The starting design is a 71-residue helical minibinder set against the RNA polymerase subunit sigma-24 from Eubacteriales.

Target sequence: MDSCSEAYSRFLSGDKDAMTEIIIGYRDGLLLFLKGIVGDIYIAEDIMEQTFMLLAIKKPRDKGGSSFKTWLYTIARNLAIDYLRKKRRSNEVDIETIGEIWNDENLLEEKYIKKEEQILIRRAMNNLRNEYRQVLWLSYFEEMSNKEISKVMKKSIRSVEAMLYRAKKALREELEKEGINGVND

Starting binder: ESKFEKFIRALRELRRSSRNGNREDTREELEEIADEVKKEGLSEEDRFILLIRALIFFPVDIVDDVFFKLV

In silico complex, binder last:
């Protein structure tokens, strides 16, 4: 059980230190997840900021039925998808114009992901379809169940199961192209 | 632009400039911002908002000194 699930309840009851715990606990993983959606670390940081500030200022209450982590990732993903939709409506279609990934992301990745083989896996995921990157991140690095992922991505549990199967196959093919054999997740 | 809003902008500008900078320079600039925040007598709520934005923008080990100065 994530200790931060109680932290938000404490924050809503007036314990401001609880929000500090939430941000410290979730910042790095959420940032990497968001970067995988929007492709730009600065935009991902802005969306992460919007997510945490929504919680800190508006103090919304979850309707229940999911963990705080699942709910947090749902809010953040919604904001990221809204950004992508707004970008498309402005006729700005270059989602991947930002060049080389900055050193800050490599340091963040290495801090958050402790196993070297998992770092290689995450980097191979960058060559996959956007939704494949999301479902693999949520499943492997955030260790969410298919039910939790279905809430975050707003898909049926069966759709998540099928997508995860295809995403794992695509990941294996990508790792084989790069000469990385024997990694089975 | 209020002084609170100027501090928010200063934190965002530091985040942007720190992208290719070293950690010691970032820490020093963050401490300077925190010192100015302390001098301005902002409300407890405004100082809290600045703290959480700093935690969002920067690694926690850099922010720890800023936290003590803002409280």
């Amino acid at each position: 059980m994530d200790s931060c699930s109680e932290a938000y309840s404490r924050f809503l009851s007036g314990d401001k230190d609880a929000m500090t715990e939430i941000i410290i606990g979730y910042r790095d993983g959420l940032l990497l997840f968001l970067k995988g959606i929007v492709g730009d670390i600065y935009i991902a940081e802005d969306i992460m900021e919007q997510t945490f500030m929504l919680l800190a200022i508006k103090k919304p209450r979850d309707k229940g039925g999911s963990s705080f982590k699942t709910w947090l990732y749902t809010i953040a993903r919604n904001l990221a998808i809204d950004y992508l939709r707004k970008k498309r409506r402005s006729n700005e279609v270059d989602i991947e114009t930002i060049g080389e990934i900055w050193n800050d992301e490599n340091l963040l990745e290495e801090k958050y992901i402790k196993k070297e083989e998992q770092i290689l896996i995450r980097r191979a995921m960058n060559n996959l379809r956007n939704e494949y990157r999301q479902v693999l991140w949520l499943s492997y690095f955030e260790e969410m169940s298919n039910k939790e992922i279905s809430k975050v991505m707003k898909k049926s549990i069966r759709s998540v199961e099928a997508m995860l199967y295809r995403a794992k196959k695509a990941l294996r093919e990508e790792l084989e192209k790069e000469g990385i054999n024997g990694v089975n997740d | 632009e209020s002084k609170f809003e100027k501090f928010i902008r200063a934190l965002r500008e530091l985040r942007r400039s720190s992208r290719n900078g070293n950690r010691e320079d970032t820490r020093e600039e963050l401490e300077e911002i925190a010192d100015e925040v302390k001098k301005e007598g902002l409300s407890e709520e405004d100082r809290f908002i600045l703290l959480i934005r700093a935690l969002i923008f920067f690694p926690v080990d850099i922010v720890d000194d800023v936290f003590f100065k803002l409280v």

Every structure here is computed, and every statement about binding is inferred from those models rather than measured.

The binder's third helix supplies most of the interface. Its Phe48, Ile52, Leu55 and Ile56 cover a largely hydrophobic surface that includes target Phe11, Met19, Ile23, Ile24, Phe52 and Met53. On the same helix, binder Glu45 pairs with target Lys16, and binder Arg53 with target Glu49. From the first helix, binder Arg12 and Arg15 form salt bridges to target Glu49 and Asp46, while binder Arg19 lies against target Tyr42.

Round 1 tries R15G, which ranks worse than the starting design. Binder Arg15 had paired with target Asp46, and with glycine there the binder cannot be placed reliably. Losing the charge and destabilizing the first helix are both plausible causes.

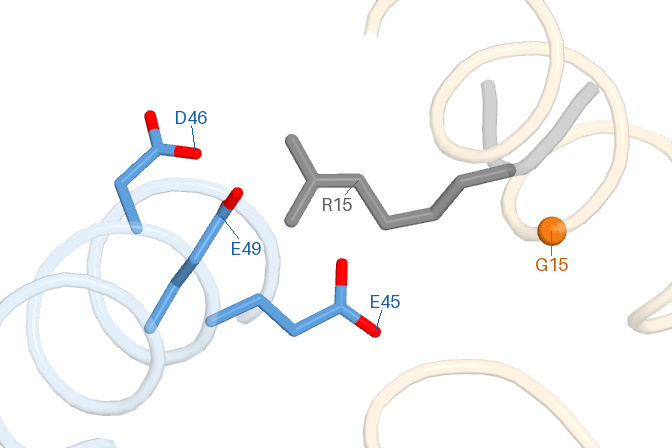
R15G is shown with the old side chain in gray, the new residue in orange, and target Glu45, Asp46 and Glu49 in blue. Throughout, dashed lines are the polar contacts of just the one model drawn; the text follows the consensus of the predictions, so the two can differ.

In round 2, F58Q is predicted to weaken binding greatly. Binder Phe58 sits in a loop and only grazes target Arg27, yet the glutamine variant has no dependable binding geometry. That small contact does not explain the loss, though the ring may help shape the loop.

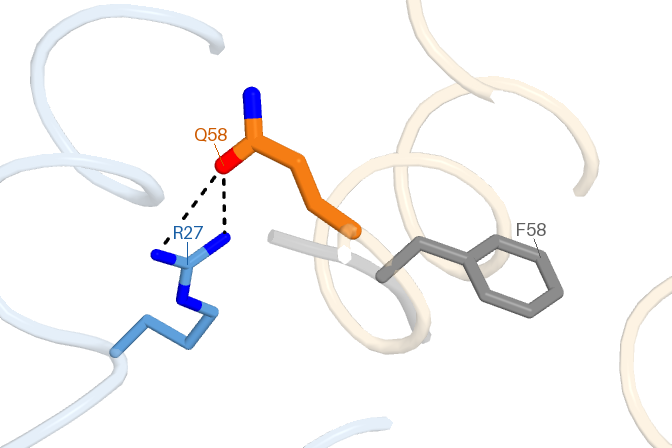
F58Q is shown with target Arg27.

Round 3, I49L, ranks better and becomes the incumbent, the design on which further substitutions are made. Binder Ile49, on the third helix, has no lasting contact with the target, whereas leucine reaches target Met53 and Ile57. The two side chains are the same size, so moving the branch point outward probably gives a better fit to this hydrophobic patch.

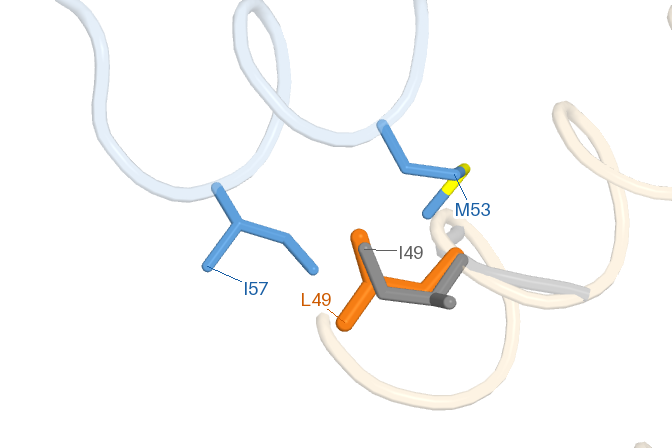
I49L is shown with target Met53 and Ile57.

With I56W, round 4 yields what is expected to be a much weaker binder. Binder Ile56 nestles among target Ile23, Glu49 and Phe52 and makes a backbone hydrogen bond to target Arg27. The tryptophan variant finds no convincing placement, which suggests that the indole is too bulky here.

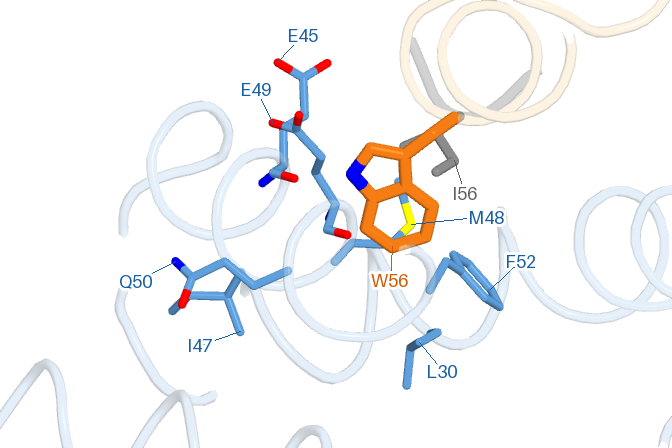
The I56W variant is laid onto the earlier pose, with target Leu30, Glu45, Ile47, Met48, Glu49, Gln50 and Phe52.

Round 5 introduces V66A, which is computed to be favorable, making I49L+V66A the incumbent. Neither valine nor alanine at this fourth-helix position touches the target consistently, but binder Phe57 gains a backbone hydrogen bond to target Arg27. Any benefit is presumably indirect, perhaps through a small adjustment of the binder's own packing.

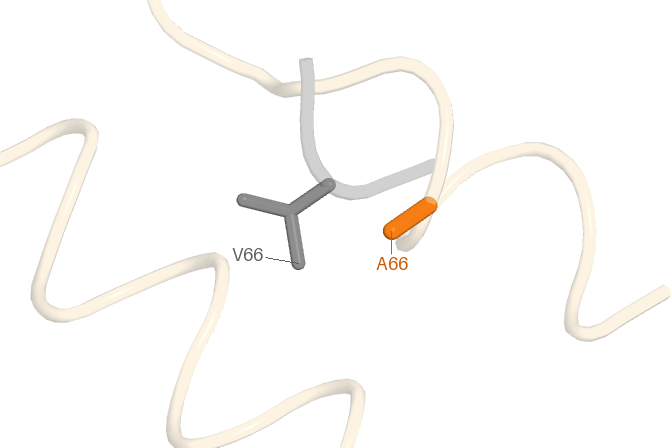
V66A is shown with no target residue near enough to draw.

N20Y, in round 6, is predicted to be tolerated, with no real change in rank, and is not kept. Binder Asn20, on the first helix, has no stable partner on the target, and tyrosine merely brushes target Tyr42, probably burying too little surface to matter.

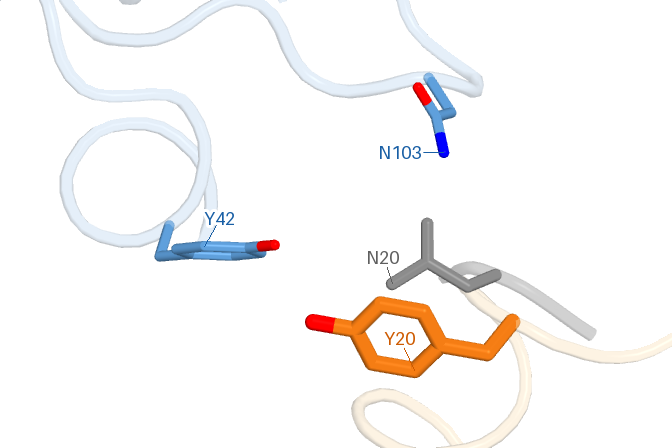
N20Y is shown with target Tyr42 and Asn103.

Round 7 tests R12D, which ranks worse than the incumbent. Binder Arg12 had a salt bridge to target Glu49, and aspartate makes no lasting contact in its place. Elsewhere, binder Ile56 loses target Met53, while binder Leu49 picks up target Ile57 again. A negative charge facing an acidic part of the target is the likely problem.

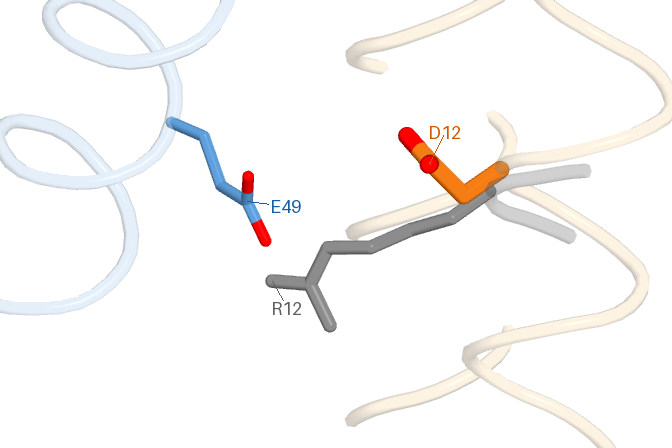
R12D is shown with target Glu49.

In round 8, F48Y is computed to be strongly unfavorable. Binder Phe48 rests against target Phe11, Lys16 and Met19. Tyrosine gives up the lysine and adds target Ala56 and Ile57 as the binder shifts. The third helix gains further contacts, but binder Arg12, Arg15 and Arg19 all lose their previous partners. Those losses may contribute, as may the cost of putting a hydroxyl on a mostly nonpolar patch.

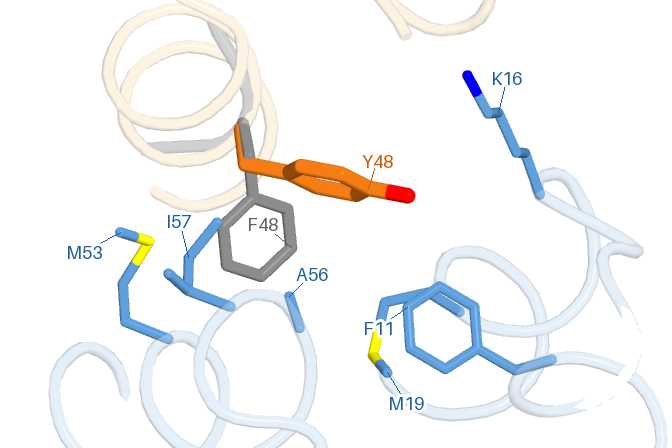
F48Y is shown with the old binder laid onto the new pose, beside target Phe11, Lys16, Met19, Met53, Ala56 and Ile57.

Round 9, R15F, ranks far worse. In the incumbent, binder Arg15 forms salt bridges with both target Glu45 and Asp46. Phenylalanine only leans on that glutamate, and added packing between binder Arg53 and target Glu49 does not compensate. Together with the glycine result, this suggests that the position needs positive charge more than bulk.

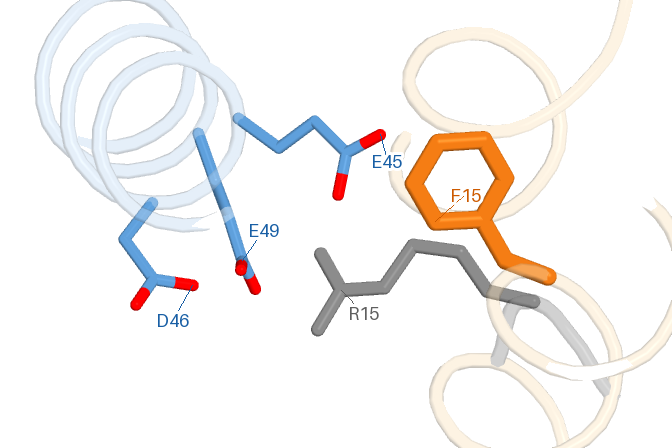
R15F is shown with target Glu45, Asp46 and Glu49.

S18H ranks about the same in round 10, so the incumbent stays. Binder Ser18, on the first helix, has only a glancing contact with target Asp104, and histidine has no steady contact at all. There appears to be little at stake in this exchange.

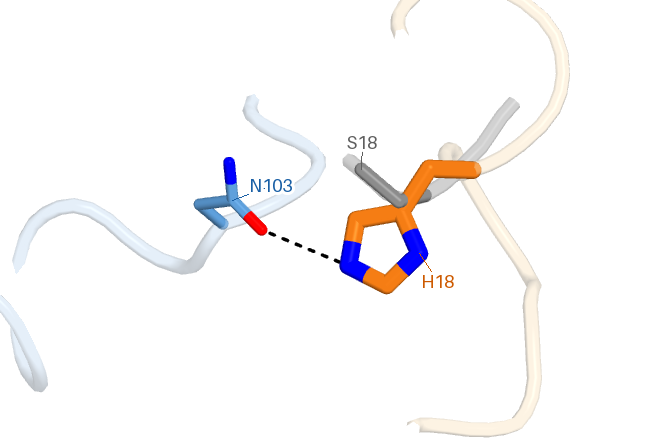
S18H is shown with target Asn103.

Round 11 brings I56E, predicted to be severely damaging. Binder Ile56 lies against target Ile23, Glu49, Phe52 and Met53, with its backbone bonded to target Arg27. Glutamate leaves the binder's placement uncertain, probably because it would bury a carboxylate among hydrophobic residues and next to another acid. Taken with tryptophan, it suggests that both size and polarity are constrained here.

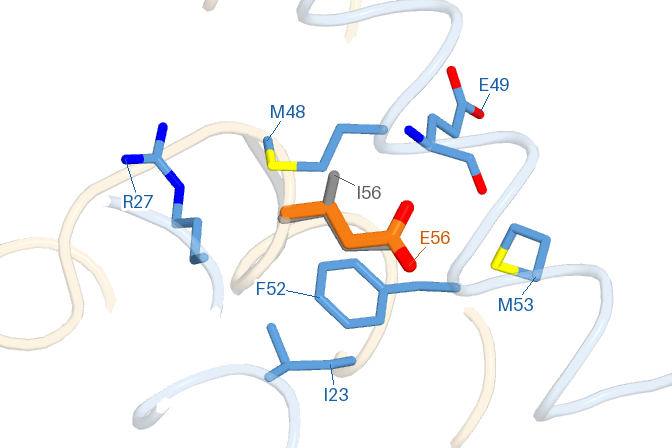
The I56E variant is laid onto the earlier pose, with target Ile23, Arg27, Met48, Glu49, Phe52 and Met53.

In round 12, F48L is predicted to weaken binding sharply. Where binder Phe48 covers target Phe11, Lys16 and Met19, leucine scarcely reaches the lysine. The salt bridge from binder Glu45 to that lysine also disappears. Hydrophobicity alone seems insufficient without the reach of a ring.

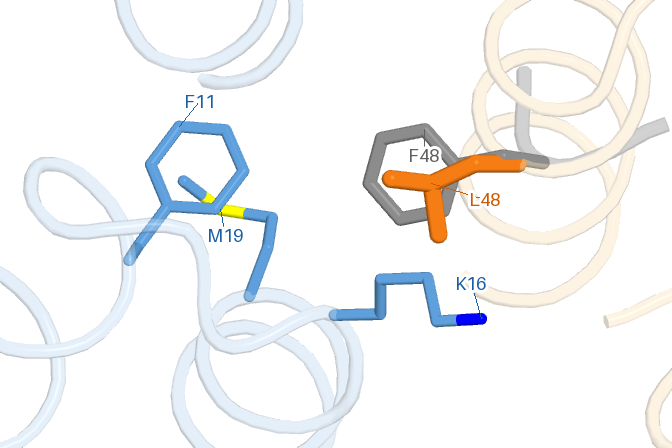
F48L is shown with target Phe11, Lys16 and Met19.

Round 13 tries F48W, which is predicted to be advantageous and joins the incumbent. Tryptophan keeps the phenylalanine's contacts with target Phe11, Lys16 and Met19 and extends to target Ala56 and Ile57. As the binder shifts, its Glu44 pairs with target Lys16, its Glu45 meets target Ile57, and its Leu49 meets target Glu49.

Binder Arg12, Arg15 and Arg19 lose the same contacts as with tyrosine, so those losses alone cannot explain round 8. The difference may be that tryptophan offers a broader nonpolar face and stays in touch with target Lys16.

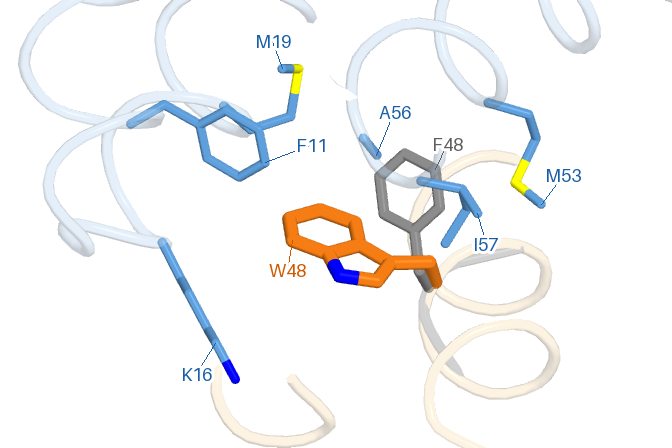
F48W is shown with the old binder laid onto the new pose, beside target Phe11, Lys16, Met19, Met53, Ala56 and Ile57.

R53I, in round 14, is computed to be highly unfavorable. Binder Arg53 pairs with target Glu49, whereas isoleucine finds no consistent partner. The binder moves and its Leu55 gains target Thr20, but its Glu44, Leu49 and Phe58 lose their links to target Lys16, Glu49 and Arg27, respectively. The arginine's salt bridge probably helps hold the third helix in register.

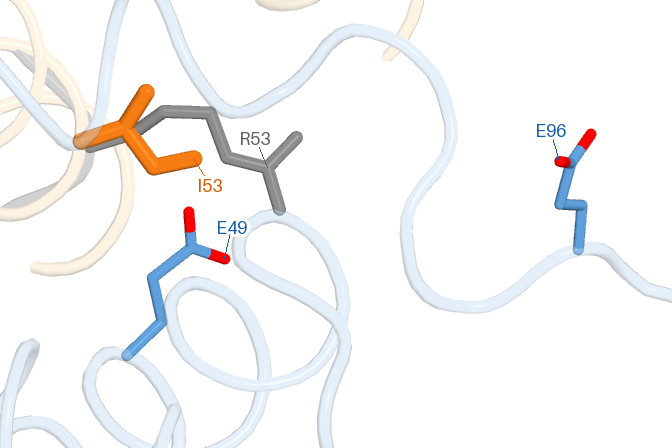
R53I is shown with target Glu49 and Glu96.

Round 15 tests I52N, which ranks far worse and is dropped. Binder Ile52 sits among target Ile23, Glu49, Phe52 and Met53. Asparagine keeps only the first of these and forms a hydrogen bond to target Thr20. The binder shifts, recovering some first-helix contacts, but its Glu44, Glu45 and Trp48 part from target Lys16, Ile57 and Met19, respectively. A hydrogen bond appears to be a poor trade for central hydrophobic packing.

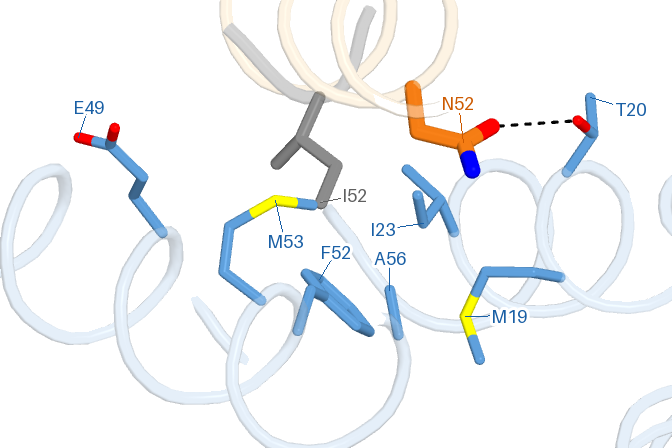
I52N is shown with target Met19, Thr20, Ile23, Glu49, Phe52, Met53 and Ala56.

The best design overall is F48W+I49L+V66A. Its interface is modelled with confidence, and it is expected to be a much stronger binder than the start.

Final binder: ESKFEKFIRALRELRRSSRNGNREDTREELEEIADEVKKEGLSEEDRWLLLIRALIFFPVDIVDDAFFKLV

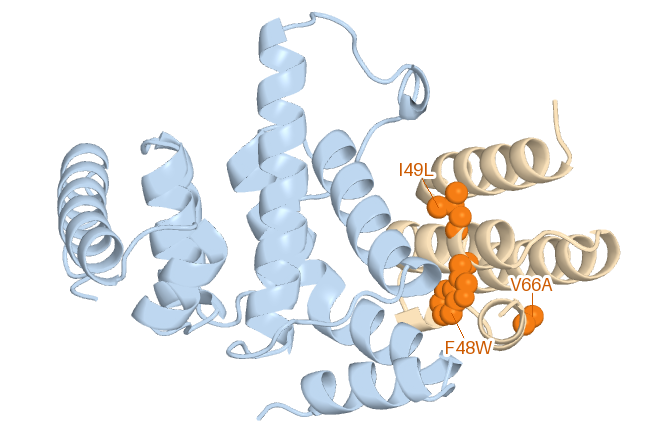
The final complex has the target in pale blue and the binder in pale orange, with the F48W+I49L+V66A side chains as orange spheres.

For this target, the predictions favor a hydrophobic face on the binder's third helix, sized position by position. Binder Trp48 spans the patch around target Phe11, Met19 and Ile57, and binder Leu49 reaches target Met53. Binder Ile52 and Leu55 cover target Ile23, while binder Ile56 now lies against target Glu45, Met48 and Glu49. The backbones of binder Leu55 and Phe58 hold target Arg27, and alanine is preferred to valine at binder position 66, apparently indirectly.

Around that face, the models favor complementary charge: binder Arg53 to target Glu49, binder Glu44 to target Lys16, and binder Arg12 and Arg15 toward acidic residues, which in the final pose are target Glu100 and Glu45. They disfavor replacing those arginines with neutral or acidic residues, putting polar side chains at binder positions 52, 56 or 58, crowding position 56 with tryptophan, and using leucine or tyrosine at position 48.